# Antibody Fv design against an HTH gntR-type domain

The surface covered by the starting antibody combined an arginine-rich helical face with a neighbouring loop between strands. The target was an HTH gntR-type domain-containing protein from Actinomycetes, possibly a single domain of it.

Target sequence: MGRMRAVYVGHVSDTEEPEKPLDPMSARPLYVQLADIVERKIASGELAPDRPIPSENHLADEYGVARLTARRATQELRERGLVVTVRGKGSFVVERPPVQAATEGDEPTEE

Starting design: VH: EVQLVESGGGLVQPGRSLRLSCTASGFDLRLYWMDWVRQAPGKGLEWVAEIEFDAGKLHTEYAESVKGRFTISRDDSKSIVYLQMNSLRTEDTALYYCTRDDPNSDDGSLVSYMDVWGKGTTVTVSS VL: DIQMTQSPSSVSASVGDRVTITCRASQSIDTYLNWYQQKPGKAPKLLIYKASTLQSGVPSRFSGSGSGTDFTLTISSLQPEDFASYFCQQASTNPITFGGGTKVEME

Structure prediction before any mutation:
């Protein structure tokens, strides 16, 4: 919901450097942590709609994880509805609708 | 060790059904696409069906020659992929291979390739 | 559907010969082409993926080239274990399609 805002405050990860290193000692699986990193890049616009995300080999090299961990992260992003995979082309950030349609059903602010 | 073992082939009459099983071991079935490929006696390879595990949704595809008659499915708890073959015809006679199709994205593009094959199970459809 | 036309359908060759097999796609498939070897009575085995990348464990006498619609598999010096059938397969779009195969036989 909040990430539908057009402006992102002071995004410093324009340099492609990971903001937070993966933590192998965390109870959170590495593939979840990696998916969170990529999701943040999608939300910031660093990874634009209808454009590819980094390949599993690139993600593995950049973040120091096994190739199949990066693949599981990409599957996680698809589960989240953020990425689609196309045979012969790769995995792409989904197109987002310009109109926000689901605000009434999921926001229980105190009003 | 990575292995695929097919079973369930046999001799059946036209119009009958068979269910093929592919037991997978040594890898996470959910990280790969899984395919069935058949080979008629003395003939080339023909793709039959594909199933992709994607969380919350199964994606299946079929060759036109089997669409509506064959159903690919899977049981993650047993690491088995199935091919339900209904309304069998004599032209379905073939050795049926289960394959692991690796959706590798080496360079920012996804190129899949069948890097593991089972030995196959023979289906003969004859009066 | 993308049709894959493979030629020749068979080759008679001797150990040490250079063997060239071609595969043509009915439309561009970029480099999304794989090659498989099948020995009699055995399952196919992946040799080359993405037109030119050798699968692990495949001898360097095998090489692949091409992009777009025209692709070639070359065996630089045929060995006794290379007498087999060879299939190309496009990985660009469903339905997945294979070439008709090339049988490499001892002369």
């Amino acid at each position: 919901m909040g990430r539908m805002r057009a402006v992102y405050v002071g995004h410093v990860s324009d340099t492609e450097e990971p903001e937070k290193p993966l933590d192998p000692m965390s109870a959170r699986p590495l593939y979840v942590q990696l998916a969170d990193i990529v999701e943040r890049k999608i939300a910031s616009g660093e990874l634009a709609p209808d454009r590819p995300i980094p390949s599993e080999n690139h993600l593995a090299d950049e973040y120091g994880v096994a190739r199949l961990t990066a693949r599981r992260a990409t599957q996680e992003l698809r589960e989240r509805g953020l990425v689609v995979t196309v045979r012969g082309k790769g995995s792409f950030v989904v197109e987002r609708p310009p109109v926000q349609a689901a605000t009434e059903g999921d926001e229980p602010t105190e009003e | 060790e990575v292995q695929l073992v097919e079973s369930g082939g046999g001799l059946v009459q036209p119009g009958r059904s068979l269910r093929l099983s592919c037991t997978a071991s040594g890898f996470d079935l959910r990280l790969y696409w899984m395919d069935w490929v058949r080979q008629a006696p003395g003939k080339g390879l023909e793709w039959v069906a594909e199933i992709e595990f994607d969380a919350g949704k199964l994606h299946t595809e079929y060759a036109e020659s089997v669409k509506g008659r064959f159903t690919i499915s899977r049981d993650d708890s047993k690491s088995i992929v199935y091919l339900q073959m209904n309304s069998l015809r004599t032209e379905d006679t073939a050795l049926y291979y289960c394959t692991r199709d690796d959706p590798n994205s080496d360079d920012g593009s996804l190129v899949s390739y069948m890097d593991v094959w089972g030995k196959g199970t023979t289906v003969t459809v004859s009066s | 559907d993308i049709q894959m036309t493979q030629s020749p359908s068979s080759v008679s060759a001797s150990v040490g010969d250079r063997v060239t097999i071609t595969c043509r796609a009915s439309q561009s498939i970029d480099t999304y082409l794989n090659w498989y070897q099948q020995k009699p009575g055995k399952a196919p085995k992946l040799l080359i993926y993405k037109a030119s990348t050798l699968q692990s464990g495949v001898p360097s006498r095998f090489s692949g080239s091409g992009s777009g619609t025209d692709f070639t598999l070359t065996i630089s010096s045929l060995q006794p274990e290379d007498f087999a059938s060879y299939f190309c397969q496009q990985a660009s779009t469903n339905p997945i399609t294979f070439g008709g195969g090339t049988k490499v036989e001892m002369e």

Numbering runs sequentially along each chain. All structures and binding effects came from computation rather than experiment.

At the start, heavy Glu50 and Asp101 formed salt bridges with target Arg87 in the loop. On the helices, heavy Asp102 paired with target Arg67 and Arg71, and heavy Asp54 with target Arg78. Each round was compared with the baseline, the best design up to that point.

## 1. Alanine in place of heavy Pro103

Alanine at this CDR-H3 position had a negative predicted effect. Proline had rested against target Arg71, whereas the variant could not be placed reliably on the target. The ring may have helped shape the binder's loop, and it was retained.

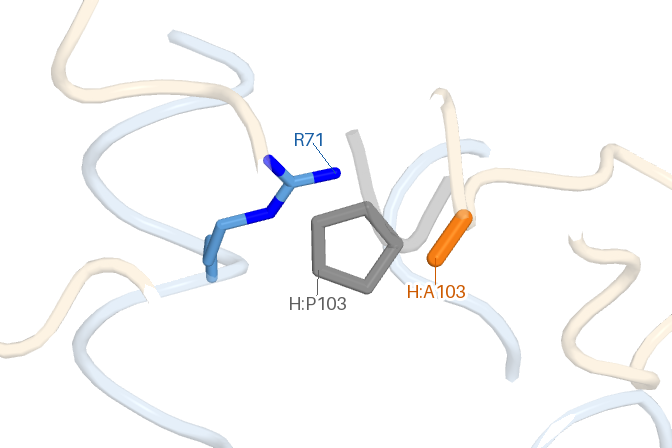
Alanine (orange) in place of heavy Pro103 (gray), with target Arg71 (blue). Only one of the repeated predictions is pictured each time, with dashes for its possible hydrogen bonds; the discussion ignores those that don't recur across predictions.

## 2. Glutamine in place of heavy Pro103

With glutamine at the same position, the predicted effect was also negative. Again, a complex with proline against target Arg71 gave way to an uncertain one. Since both a small side chain and a longer polar one fell short, proline's backbone constraint may have mattered more than its size. The baseline stood.

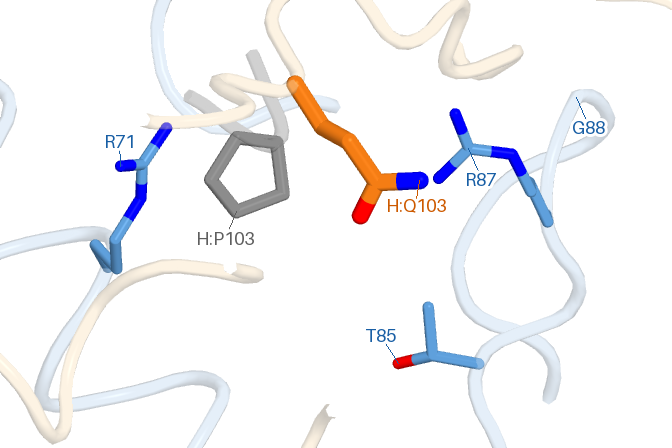
Glutamine in place of heavy Pro103, with target Arg71, Thr85, Arg87 and Gly88.

## 3. Isoleucine in place of heavy Leu110

This CDR-H3 substitution was neutral in the prediction. Leucine had shared a backbone hydrogen bond with target Gly88, while isoleucine only grazed that residue and its neighbours. A new hydrogen bond from heavy Asn104 to target Asn57 may have offset the loss. Leucine stayed.

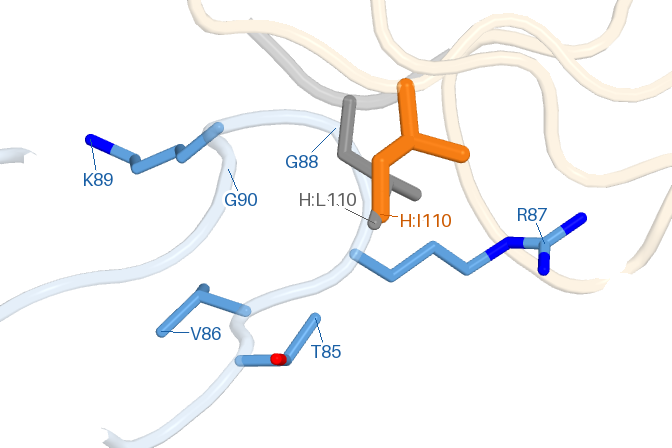
Isoleucine in place of heavy Leu110, with target Thr85 through Gly90.

## 4. Lysine in place of heavy Leu31

The predicted effect of lysine at this CDR-H1 position was negative. Leucine had lain against target Leu68, Arg71 and Arg72, with its backbone hydrogen-bonded to Arg71. The variant yielded no dependable binding geometry and was dropped. A positive charge beside two arginines was plausibly a poor exchange for nonpolar packing.

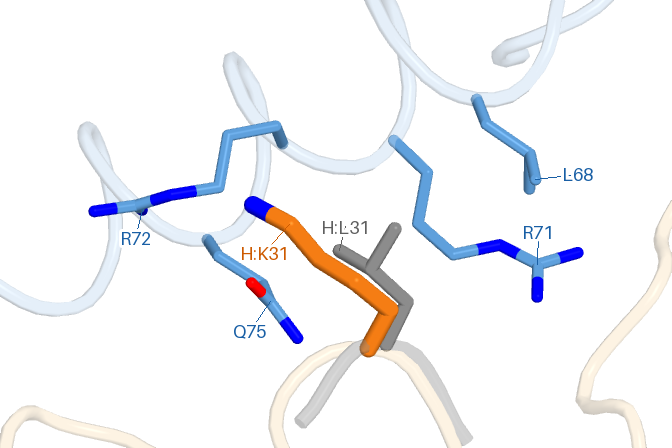
Lysine in place of heavy Leu31, overlaid on the earlier design's pose, with target Leu68, Arg71, Arg72 and Gln75.

## 5. Asparagine in place of heavy Asp54

This CDR-H2 substitution had a large positive predicted effect and set a new baseline. Aspartate had formed a salt bridge with target Arg78. Asparagine instead lay against target Val84 and Thr85 and hydrogen-bonded to the Thr85 backbone. Heavy Ala55 gained a backbone-to-backbone hydrogen bond with target Val83, while heavy Trp33 and Leu31 gained packing against target Thr85 and Gln75, respectively.

In exchange, target Arg71 lost its hydrogen bond to heavy Leu31 and its packing with heavy Pro103, and heavy Asp102 lost its salt bridge to target Arg67. The neutral amide, which can donate as well as accept hydrogen bonds, probably let CDR-H2 settle along the target strand.

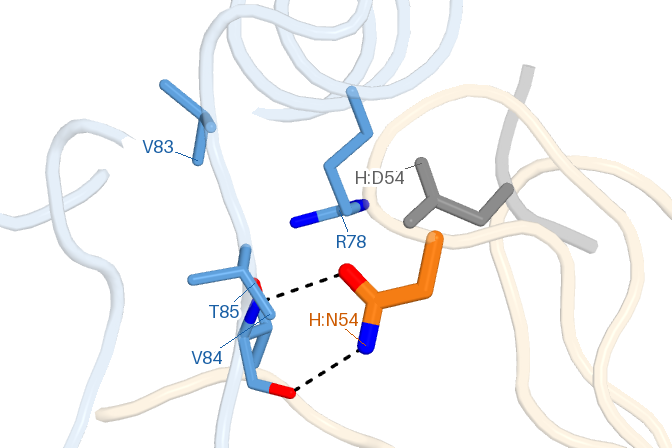
Asparagine in place of heavy Asp54, with the old binder overlaid on the new pose beside target Arg78, Val83, Val84 and Thr85.

## 6. Threonine in place of heavy Ser112

Threonine at this CDR-H3 position gave a positive predicted effect and was carried forward. It preserved serine's hydrogen bond to target Arg87, and heavy Asp106 gained a salt bridge with target Arg67. The branched side chain may have steadied the loop while still offering a hydroxyl.

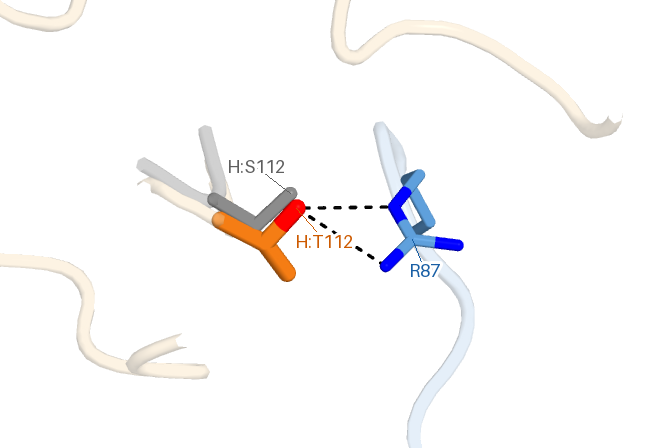
Threonine in place of heavy Ser112, with target Arg87.

## 7. Histidine in place of heavy Leu31

For histidine in CDR-H1, the predicted effect was negative. Leucine had packed against target Arg71, Arg72 and Gln75; histidine kept the latter two and hydrogen-bonded to Arg72. Target Arg71 also lost contact with heavy Tyr32 and Asn104, and target Gln75 lost its hydrogen bond to heavy Phe53. New CDR-H3 contacts with target Glu56, Asn57 and Val86 apparently did not compensate, and leucine remained.

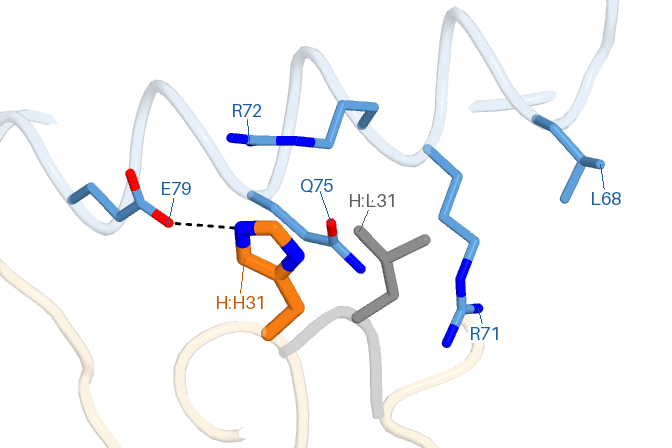
Histidine in place of heavy Leu31, with target Leu68, Arg71, Arg72, Gln75 and Glu79.

## 8. Glutamine in place of heavy Asn54

Lengthening this CDR-H2 amide to glutamine had a negative predicted effect. Glutamine reproduced asparagine's contacts with target Val84 and Thr85, but heavy Phe53 lost its backbone hydrogen bond to target Gln75, and heavy Ala55 its packing against Val84. The extra methylene may have displaced these neighbours, outweighing a new salt bridge from heavy Arg30 to target Glu79 and packing between heavy Phe53 and target Arg78. Asparagine was kept.

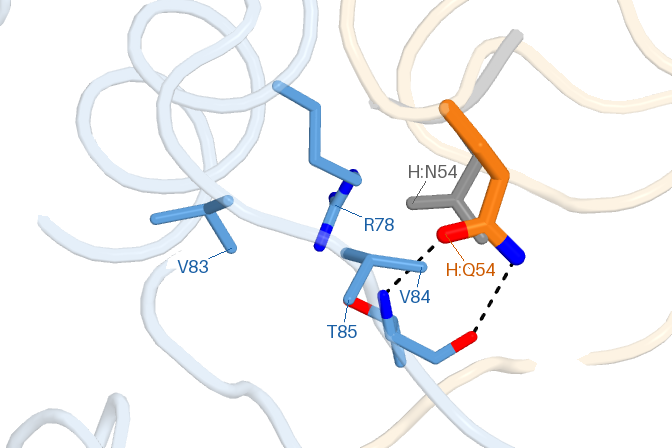
Glutamine in place of heavy Asn54, with target Arg78, Val83, Val84 and Thr85.

## 9. Valine in place of light Thr93

Valine in CDR-L3 left the prediction essentially unchanged. Both residues merely brushed target Arg87, so the hydroxyl probably contributed little. Heavy Arg30 gained a salt bridge with target Glu79 without evident benefit, and the baseline held.

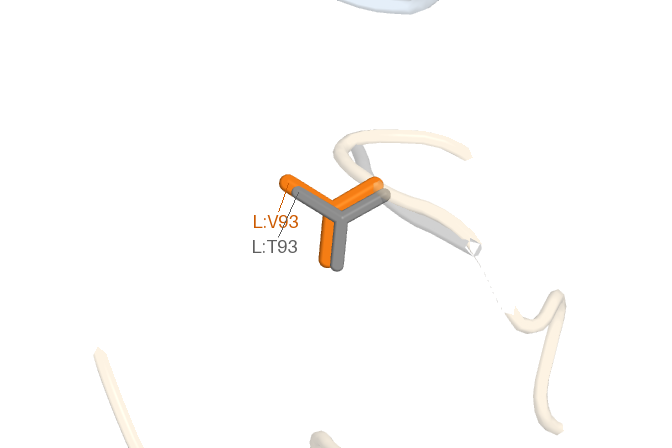
Valine in place of light Thr93, with no target residue near enough to show.

## 10. Glutamine in place of heavy Phe53

A negative predicted effect followed this CDR-H2 substitution. Like phenylalanine, glutamine lay against target Glu79 and hydrogen-bonded through its backbone to target Gln75, so the contacts did not explain the result. Phenylalanine stayed.

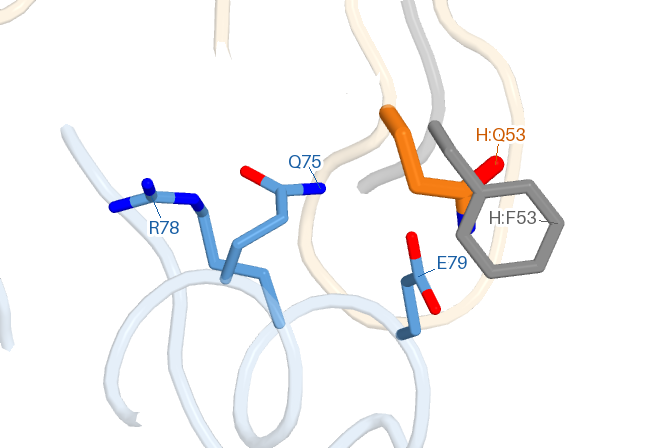
Glutamine in place of heavy Phe53, with target Gln75, Arg78 and Glu79.

## 11. Aspartate in place of heavy Ser105

The predicted effect of this CDR-H3 substitution was positive, and it joined the baseline. By this stage serine had no consistent target contact. Aspartate packed against target Ser55 and Glu56 and hydrogen-bonded to the Glu56 backbone. A carboxylate is a good acceptor for a backbone amide, which may have outweighed repulsion from the nearby glutamate side chain.

Elsewhere, heavy Leu110 gained packing against target Arg87. Target Arg71 recovered its hydrogen bond to the heavy Leu31 backbone but lost contact with heavy Tyr32 and Asn104.

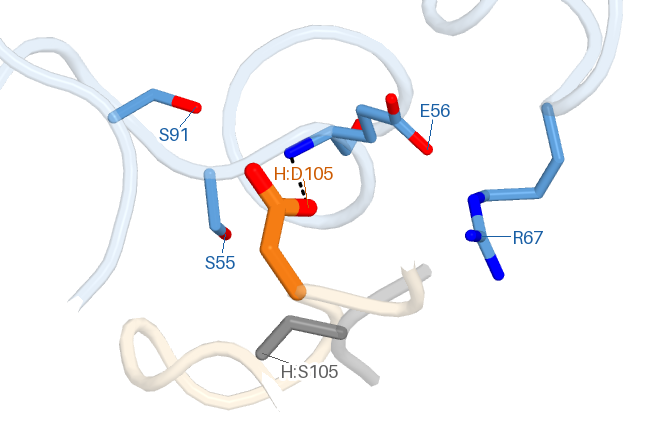
Aspartate in place of heavy Ser105, with target Ser55, Glu56, Arg67 and Ser91.

## 12. Aspartate in place of light Ala91

Aspartate in CDR-L3 had a neutral predicted effect. Like alanine, it only skimmed target Arg87 and Gly88, forming no salt bridge. Heavy Leu110 switched its backbone hydrogen bond from target Gly88 to Lys89 and lost its Arg87 packing, while heavy Leu31 lost its hydrogen bond to target Arg71. The substitution was not adopted.

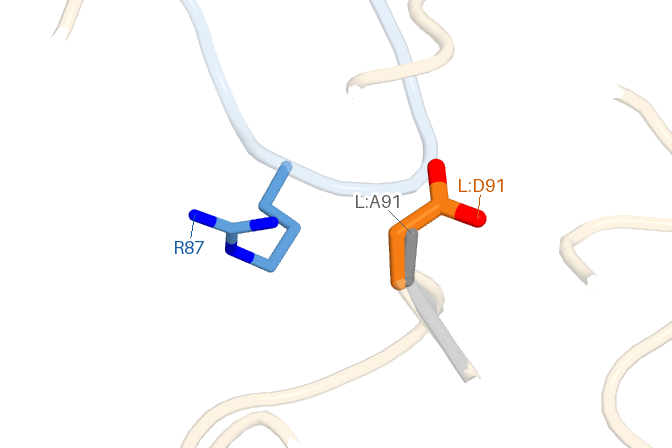
Aspartate in place of light Ala91, with target Arg87.

## 13. Serine in place of heavy Tyr113

The predicted effect of serine at this CDR-H3 position was negligible. Neither residue engaged the target consistently, which probably explained why losing the ring was tolerated. Heavy Pro103 regained packing against target Arg71, but the baseline stood.

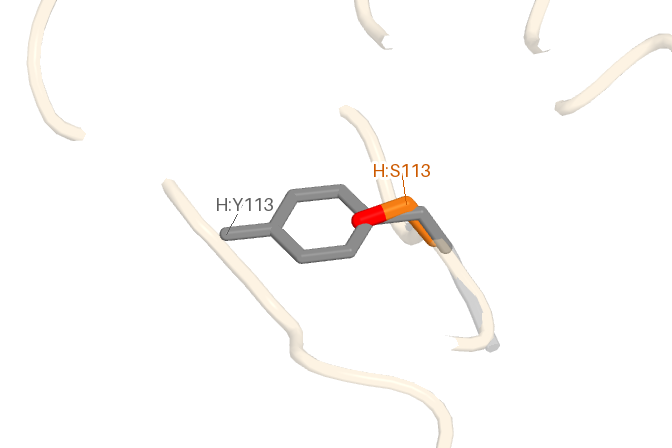
Serine in place of heavy Tyr113, with no target residue near enough to show.

## 14. Phenylalanine in place of light Tyr32

This CDR-L1 substitution came out neutral in the prediction. Phenylalanine kept the packing against target Gly88 but lost tyrosine's hydrogen bond to its backbone, suggesting that the hydroxyl was dispensable. Heavy Leu31 also lost its hydrogen bond to target Arg71. Tyrosine was retained.

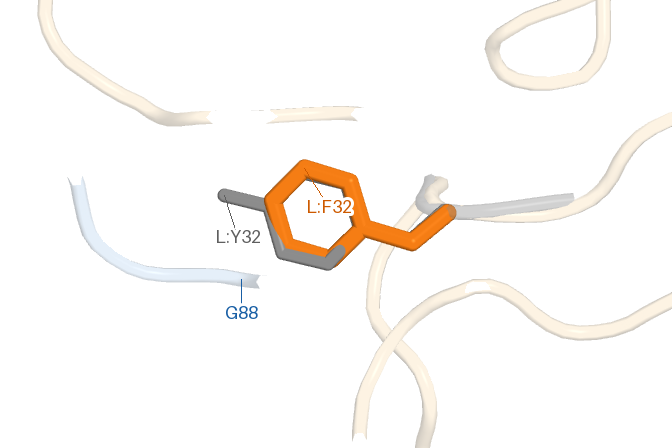
Phenylalanine in place of light Tyr32, with target Gly88.

## The final design and what the target wants

The best design carried three heavy-chain substitutions: asparagine in place of Asp54, threonine in place of Ser112 and aspartate in place of Ser105. Their combined predicted effect was strongly positive relative to the start, and the interface was modelled with confidence.

Final design: VH: EVQLVESGGGLVQPGRSLRLSCTASGFDLRLYWMDWVRQAPGKGLEWVAEIEFNAGKLHTEYAESVKGRFTISRDDSKSIVYLQMNSLRTEDTALYYCTRDDPNDDDGSLVTYMDVWGKGTTVTVSS VL: DIQMTQSPSSVSASVGDRVTITCRASQSIDTYLNWYQQKPGKAPKLLIYKASTLQSGVPSRFSGSGSGTDFTLTISSLQPEDFASYFCQQASTNPITFGGGTKVEME

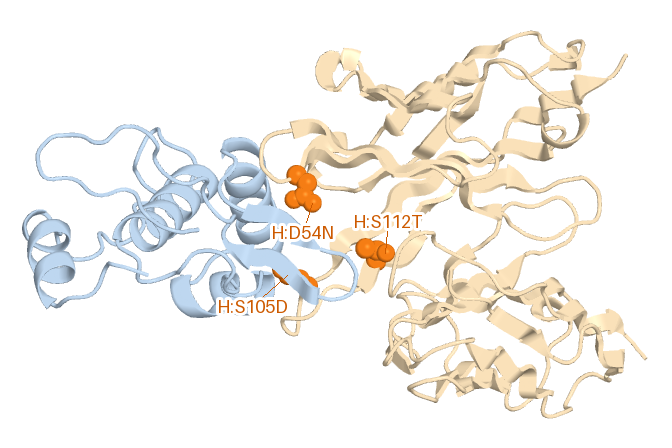
The final complex, with the target pale blue, the binder pale orange and the side chains changed from the start as orange spheres.

The predictions favored surrounding target Arg87 with acids at heavy 50 and 101, hydrogen-bonding groups at heavy 112 and light 94, and nonpolar packing from heavy Trp33, heavy Leu110 and light Ile96. Heavy Asp102 and Asp106 met target Arg71 and Arg67, respectively. Most of these positions were never varied, so their roles were inferred from contacts.

Direct comparisons favored threonine over serine at heavy 112, a short neutral amide at heavy 54 for the target Thr85 backbone, and aspartate at heavy 105 for the target Glu56 backbone. The predictions argued against aspartate or glutamine at heavy 54, lysine or histidine in place of heavy Leu31, glutamine in place of heavy Phe53 and, at least in the starting design, alanine or glutamine in place of heavy Pro103.